The target is an EthD domain-containing protein from Halomonadaceae.

Target sequence: MRYLAADDSDVMFHHNLKFCKGILQSPSMMRELDPNLSGVVSRYEAVHTDREKEAVFEEVRKAHYPHIPSRMGALYLFPDLDTAIKANQRWWGGKRSLYGAIIQKGSSSFTADSKWLDCTAAEFEESAHSYFSGERTNDPCLEVIVMGTIEVSEAPVNA

Starting minibinder sequence: NLEMLKQASLYLIIALFFEPPEKAKKYLKMANELAEKMSDEDREEVKEYYDKLKKIREKNGGSPSFFQNR

Structure prediction before any mutation:
Amino acid sequence: MRYLAADDSDVMFHHNLKFCKGILQSPSMMRELDPNLSGVVSRYEAVHTDREKEAVFEEVRKAHYPHIPSRMGALYLFPDLDTAIKANQRWWGGKRSLYGAIIQKGSSSFTADSKWLDCTAAEFEESAHSYFSGERTNDPCLEVIVMGTIEVSEAPVNA
Amino acid sequence: NLEMLKQASLYLIIALFFEPPEKAKKYLKMANELAEKMSDEDREEVKEYYDKLKKIREKNGGSPSFFQNR
């Protein structure tokens, strides 16, 4: 069981709850399967921060870790409830709803320490290798990136 | 029809949150074409949903609906 954090403004998440019985596809998979959905982006992609960093990370992934899904258009989950609760408090003041998430068969996923993303431009390539090799920092904040499909719980676990 | 409602919802989200106005026009047209094929009940549901999405966009200052970078 993984965990997804969502708030009321997460329009793609609520769309899938309402119309798709809690089945969510990653934006990367949606774009691959339907050319009319080429405009669909992940929430992370829409935030235009750190584009140079993400370009270096994707370049390293393609060259050295091609079996790991791209971060671009991925779904982002937490590996366990304790991690999700801590991240919710740290980043969103505990205000997000946490949903149980099950990665569906046929999906690609990878668990990495998101702390490697907290790096300077001089460190991008080295940090990318640490991220995609599964290395942990001394105070990890684990995330799960998914290309494919997840099923989320009907109701949040922290309501 | 649930599949038509789902597809119209996706086009509305893309138009309101992910594309600039020029490209958004295409997706609004596609959503409207689907709505023309719907029952009156389903068409009203799409209209209510569109109004809800517009309120969310206004509340966020016209910015895309998103998480922070984590």

Every structure and every effect on binding described here is computed, and none has been measured.

## Candidate 1: F18Q

F18Q is predicted to weaken binding greatly compared with the starting design, which serves as the template. Binder Phe18, in helix 1, rests against target Met12 and Val41. Glutamine touches target Val40 and Val41 and hydrogen-bonds to the Val41 backbone, but leaves Met12. Binder Arg70 also loses its hydrogen bond to the backbone of target Ser114. The new polar contact probably cannot replace an aromatic ring on this hydrophobic surface.

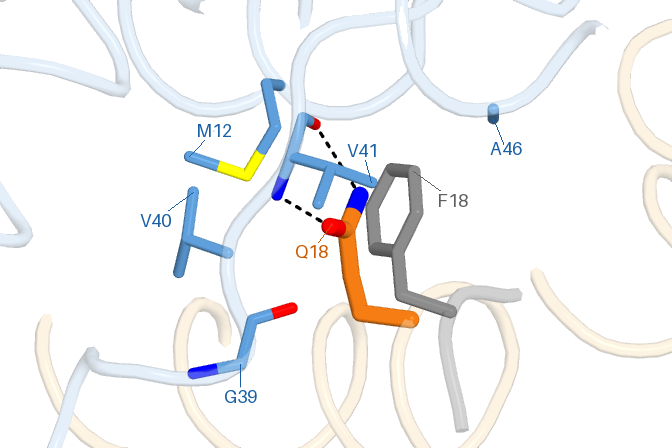
F18Q, with the old side chain in gray, the new one in orange and target residues, including Met12, Val40 and Val41, in blue. These views use one predicted model apiece and draw its polar contacts as dashes; the text goes by what most predictions agree on, which may be fewer bonds.

## Candidate 2: Y49F

Predicted binding weakens with Y49F. In binder helix 3, Tyr49 lies against target Lys18 and Phe19; without its hydroxyl, the ring meets His15 and Phe19 instead. Binder Glu45 trades its salt bridge to target Lys18 for simple packing, the binder Lys6 backbone gains a hydrogen bond to target His15, and binder Arg70 loses its bond to the target Ser114 backbone. With so much rearranged, no single cause stands out.

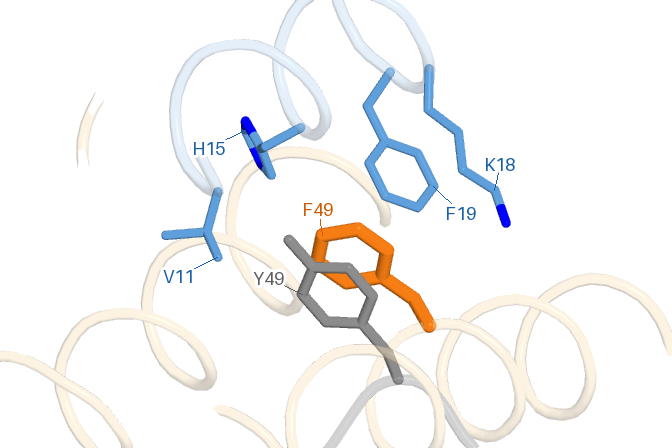
Y49F beside target Val11, His15, Lys18 and Phe19.

## Candidate 3: K52F

The K52F mutation is predicted to weaken binding. Neither lysine nor phenylalanine at this helix 3 position keeps a consistent hold on the target. In the binder's C-terminal tail, Arg70 loses contact with target Trp91 and the Ser114 backbone, but nothing local explains the result.

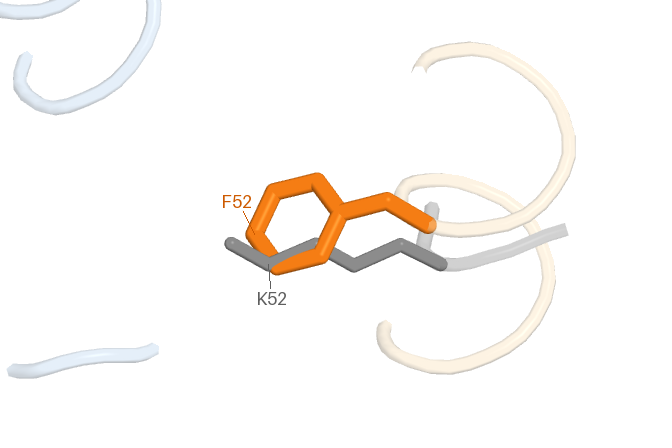
K52F, with no target residue near enough to be drawn.

## Candidate 4: Q68E

With Q68E, binding is expected to weaken. Binder Gln68, in the tail, only grazes target Trp92 and Arg96, and glutamate is similarly loose beside target Arg43, Val47 and Arg96. An acid might seem suited to these arginines, but no salt bridge forms, and such faint contacts leave the loss unexplained.

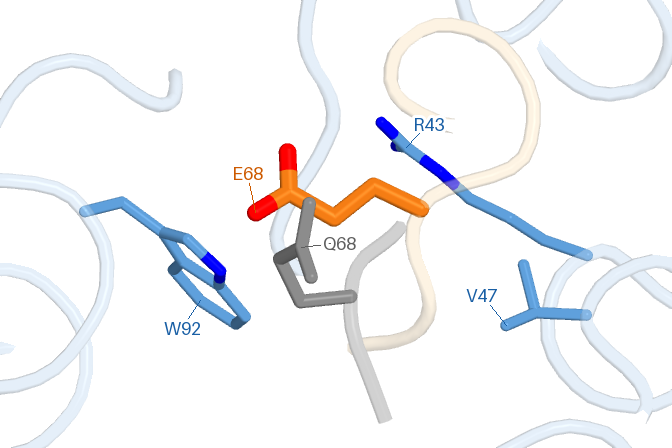
Q68E with target Arg43, Val47 and Trp92.

## Candidate 5: L10F

L10F is predicted to weaken binding sharply. Binder Leu10, in helix 1, nestles among target Met12, Met30 and Leu37. With phenylalanine, the binder cannot be placed reliably on the target. Both side chains are hydrophobic, so the likely problem is shape: a larger, rigid ring may not fit the space that leucine fills.

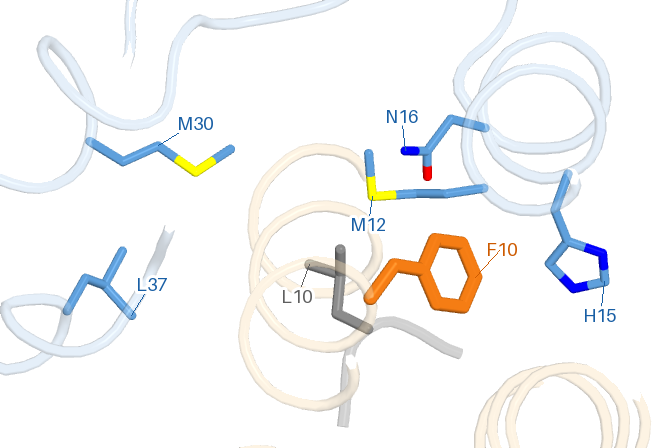
L10F among target residues including Met12, Met30 and Leu37.

## Candidate 6: I14Y

I14Y is predicted to strengthen binding, and this candidate becomes the template. Binder Ile14, in helix 1, contacts Leu37 and Val40 in a target loop, whereas tyrosine keeps only Leu37. Its ring may cover that leucine well while the hydroxyl stays in water, although the contacts alone do not account for the gain.

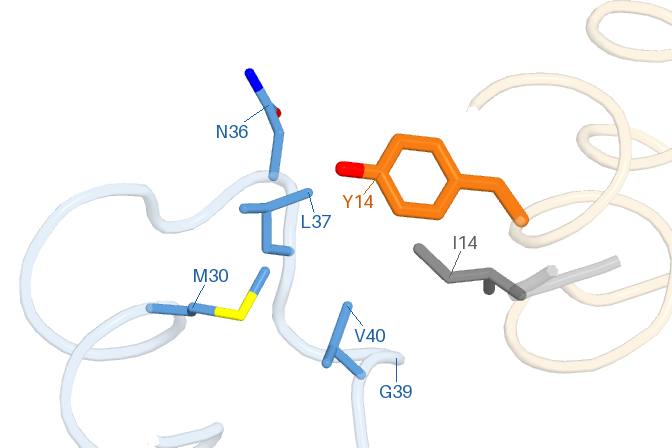
I14Y near target Met30, Asn36, Leu37, Gly39 and Val40.

## Candidate 7: F67L

F67L leaves predicted binding about level with the I14Y template and is not carried forward. Binder Phe67, in the tail, leans on target Pro27, Ser42 and Leu75, while the smaller leucine finds no lasting partner. Losing these contacts at so little cost suggests that they contribute little.

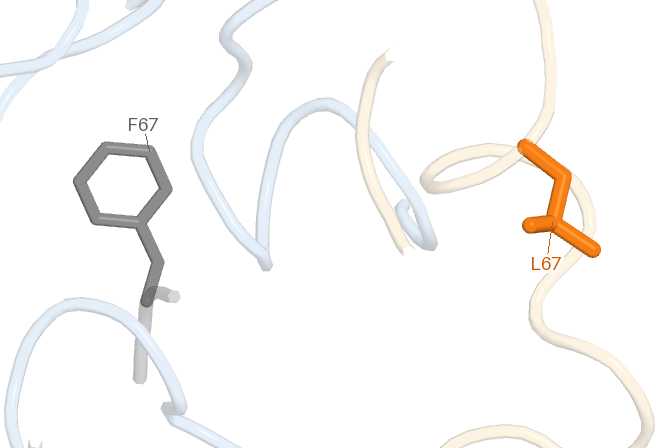
F67L, with the old binder laid onto the new pose and no target residue close enough to draw.

## Candidate 8: F67N

Binding is predicted to stay much the same with F67N. Binder Asn67 gives up the ring's contacts with target Pro27, Ser42 and Leu75, instead touching target Leu4 and hydrogen-bonding to the Tyr76 backbone as the pose shifts. The tail appears able to settle in different places with no clear preference. The template keeps Phe67.

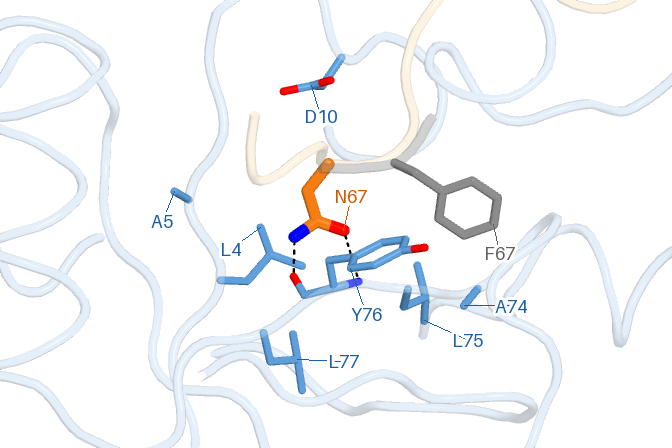
F67N with target residues including Leu4, Leu75 and Tyr76.

## Candidate 9: F66E

F66E makes little difference to predicted binding, so the template stands. Binder Phe66, also in the tail, brushes target Asp10, Met12, Phe13 and Val41 through Arg43; glutamate makes no persistent contact. The pose moves, binder Asn60 gains a hydrogen bond to target Ser9, and binder Phe67 leaves target Pro27. These changes may cancel, or may each be minor.

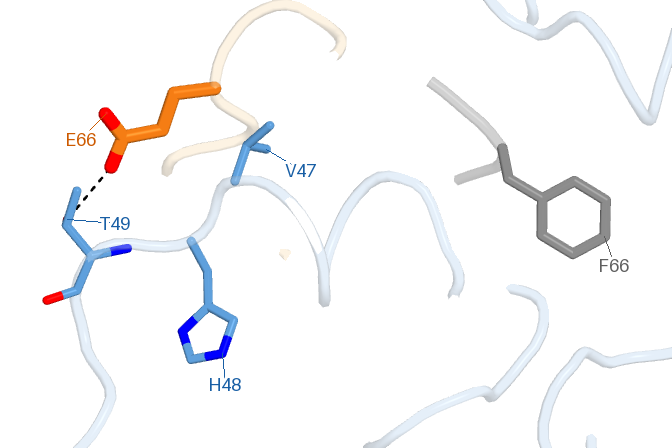
F66E near target Val47, His48 and Thr49, with the old binder laid onto the new pose.

## Candidate 10: I56H

Much weaker binding is predicted for I56H. Binder Ile56, in helix 3, sits against target Ser9 and Val11, and the histidine variant yields no dependable arrangement of the complex. A flat, polar imidazole is probably a poor substitute for a branched hydrocarbon beside that valine.

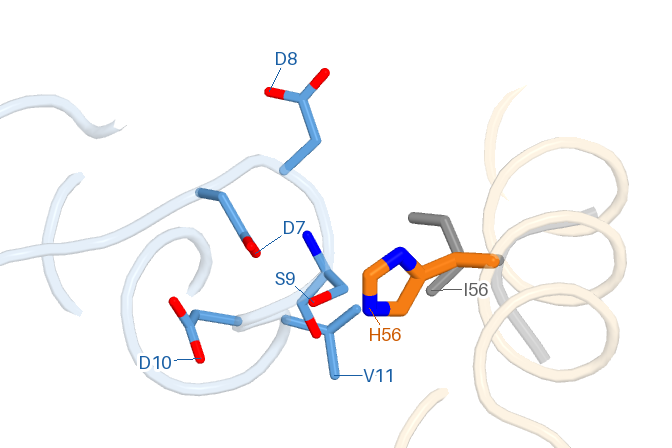
I56H beside target Asp7 through Val11, with the variant laid onto the earlier design's pose.

## Candidate 11: F17K

F17K is predicted to weaken binding severely. Binder Phe17 covers target Val11 from helix 1, and with lysine the binder's position becomes uncertain. The mutation likely removes nonpolar cover and brings a charge to a place where shedding water is costly. Together with I56H, it suggests that target Val11 needs hydrophobic neighbours.

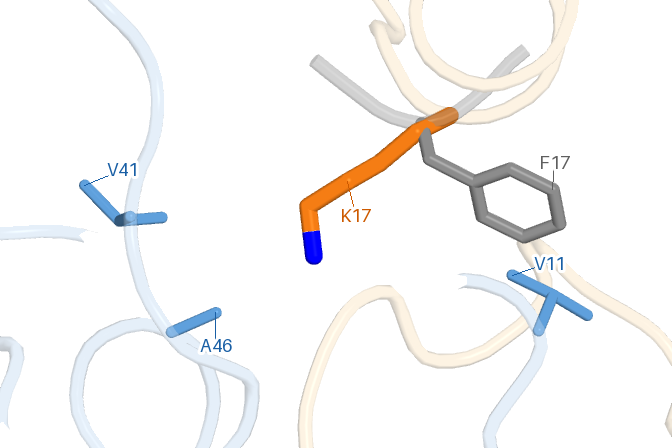
F17K with target Val11, Val41 and Ala46.

## Candidate 12: S65I

Predicted binding is essentially unchanged by S65I, which is not kept. Binder Ser65, in the tail, skims target Ser9, Val11 and Arg43. Isoleucine also reaches target Asp10 and Val41, but every contact remains marginal. Extra hydrophobic bulk seems to offer little unless it is firmly seated.

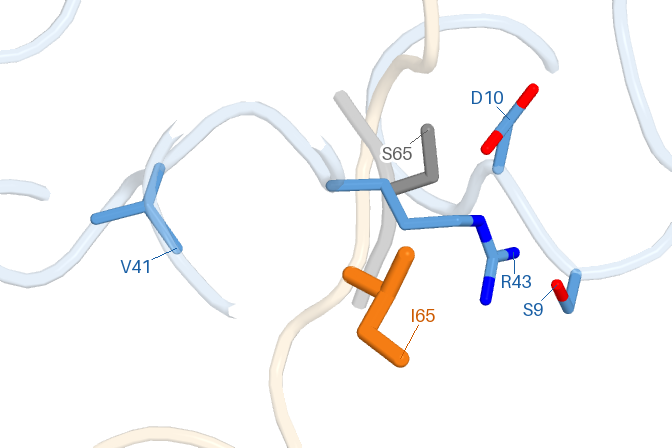
S65I near target Ser9, Asp10, Val41 and Arg43.

## Candidate 13: I13F

The I13F mutation greatly weakens predicted binding. Binder Ile13, in helix 1, fits against target Val11, Met12 and His15, whereas the phenylalanine variant has no trustworthy placement. As at binder position 10, an aromatic ring probably crowds a site matched to a smaller aliphatic side chain.

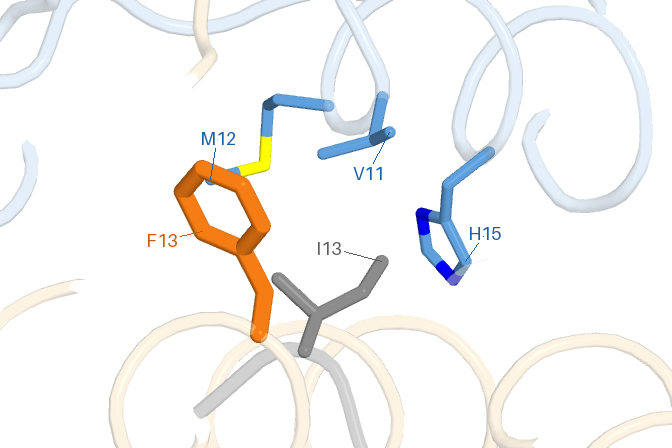
I13F facing target Val11, Met12 and His15.

## Candidate 14: Y14W

Y14W is expected to weaken binding. Binder Tyr14 touches target Leu37; tryptophan keeps that contact and adds target Val40, but the pose shifts. Isoleucine also reaches Val40 and also trails tyrosine, so touching more residues is no assurance of a gain. The bulkier indole may nudge helix 1 out of position, and Tyr14 stays.

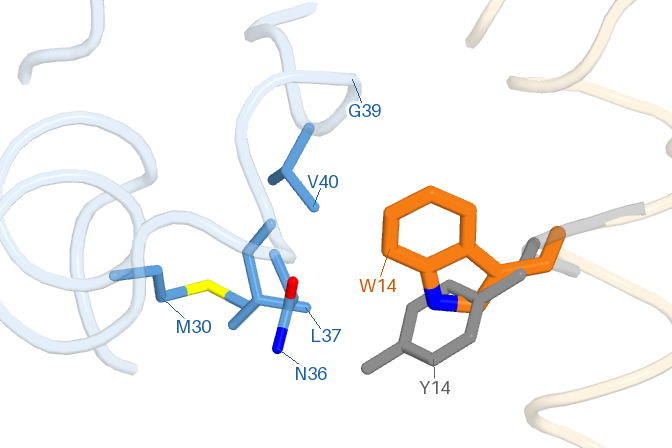
Y14W alongside target residues including Leu37 and Val40.

## Candidate 15: E45W

Stronger binding is predicted with E45W, which joins I14Y in the template. Binder Glu45, in helix 3, forms a salt bridge with target Lys18. Tryptophan instead lies against both Lys18 and target Phe19, while binder Phe67 loses target Pro27. Exposed salt bridges often contribute little because water competes for both charges, and covering the lysine's hydrocarbon stem and the adjacent ring is plausibly worth more.

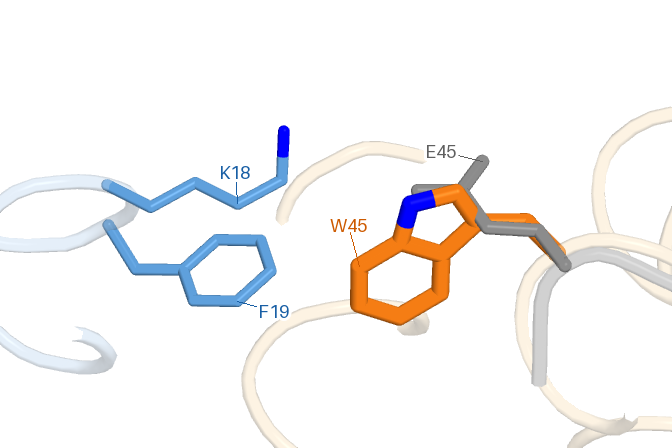
E45W next to target Lys18 and Phe19.

## Candidate 16: S9M

Against the I14Y/E45W template, S9M is predicted to weaken binding substantially. Binder Ser9, in helix 1, hydrogen-bonds to target His15 and touches target Phe19. Methionine keeps only Phe19. Binder Leu5 and Trp45 both lose that ring, and Trp45 also leaves target Lys18, although binder Tyr27 gains a hydrogen bond to the target Asn36 backbone. The longer side chain seems both to forfeit a polar anchor and to displace its neighbours.

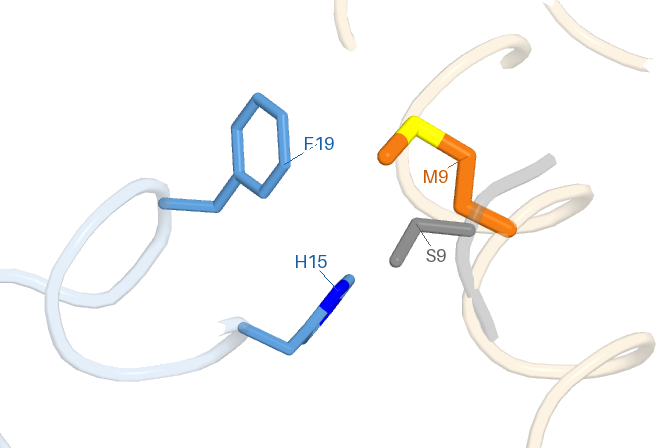
S9M with target His15 and Phe19.

## Candidate 17: L5N

L5N brings a large predicted weakening of binding. Binder Leu5, near the start of helix 1, presses against target Phe19, and with asparagine the complex cannot be modelled with confidence. A short polar amide presumably leaves a gap in the hydrophobic surround of that ring, so the template retains Leu5.

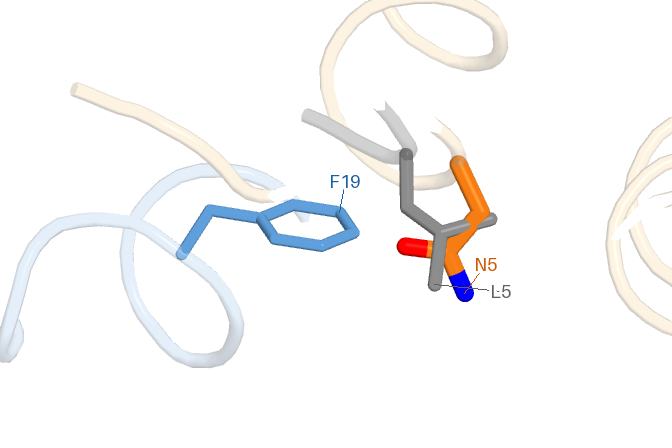
L5N near target Phe19, with the variant laid onto the earlier design's pose.

## The final design and what the target favors

The best design is I14Y/E45W. It is predicted to bind far more strongly than the starting design, and its interface is modelled with confidence.

Final sequence: NLEMLKQASLYLIYALFFEPPEKAKKYLKMANELAEKMSDEDREWVKEYYDKLKKIREKNGGSPSFFQNR

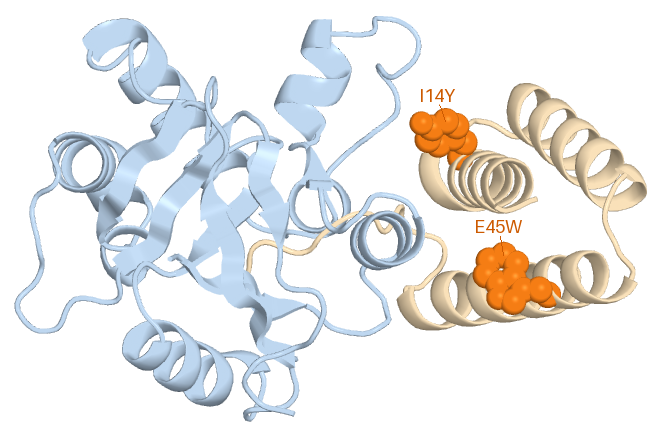
The whole final complex, with the target in pale blue, the binder in pale orange and the I14Y/E45W side chains as orange spheres.

The predictions favor a closely fitted, mostly hydrophobic face built from binder helices 1 and 3. Target Phe19 is surrounded by binder Leu2, Leu5, Lys6, Ser9 and Trp45. Here they favor a nonpolar side chain at position 5, a small hydrogen-bonding partner for target His15 at position 9, and tryptophan over a salt-bridging glutamate at 45. Nearby, position 49 does better with tyrosine than phenylalanine.

Target Val11 and Met12 are covered by binder Leu10, Ile13, Phe17, Phe18, Leu53 and Ile56. The predictions favor keeping positions 10 and 13 aliphatic and avoiding polar or charged replacements at 17, 18 and 56. Against target Leu37, tyrosine at binder position 14 fares better than either isoleucine or tryptophan.

The tail appears to offer less. Binder Phe66 ends up against target Ser42, and binder Arg70 against target Trp91 and Leu117, but tail contacts vary between models, and the mutations at 65 to 67 leave predicted binding about the same. Glutamate at 68 is disfavored, as is phenylalanine at 52 in helix 3, though neither has a firm target contact to explain why.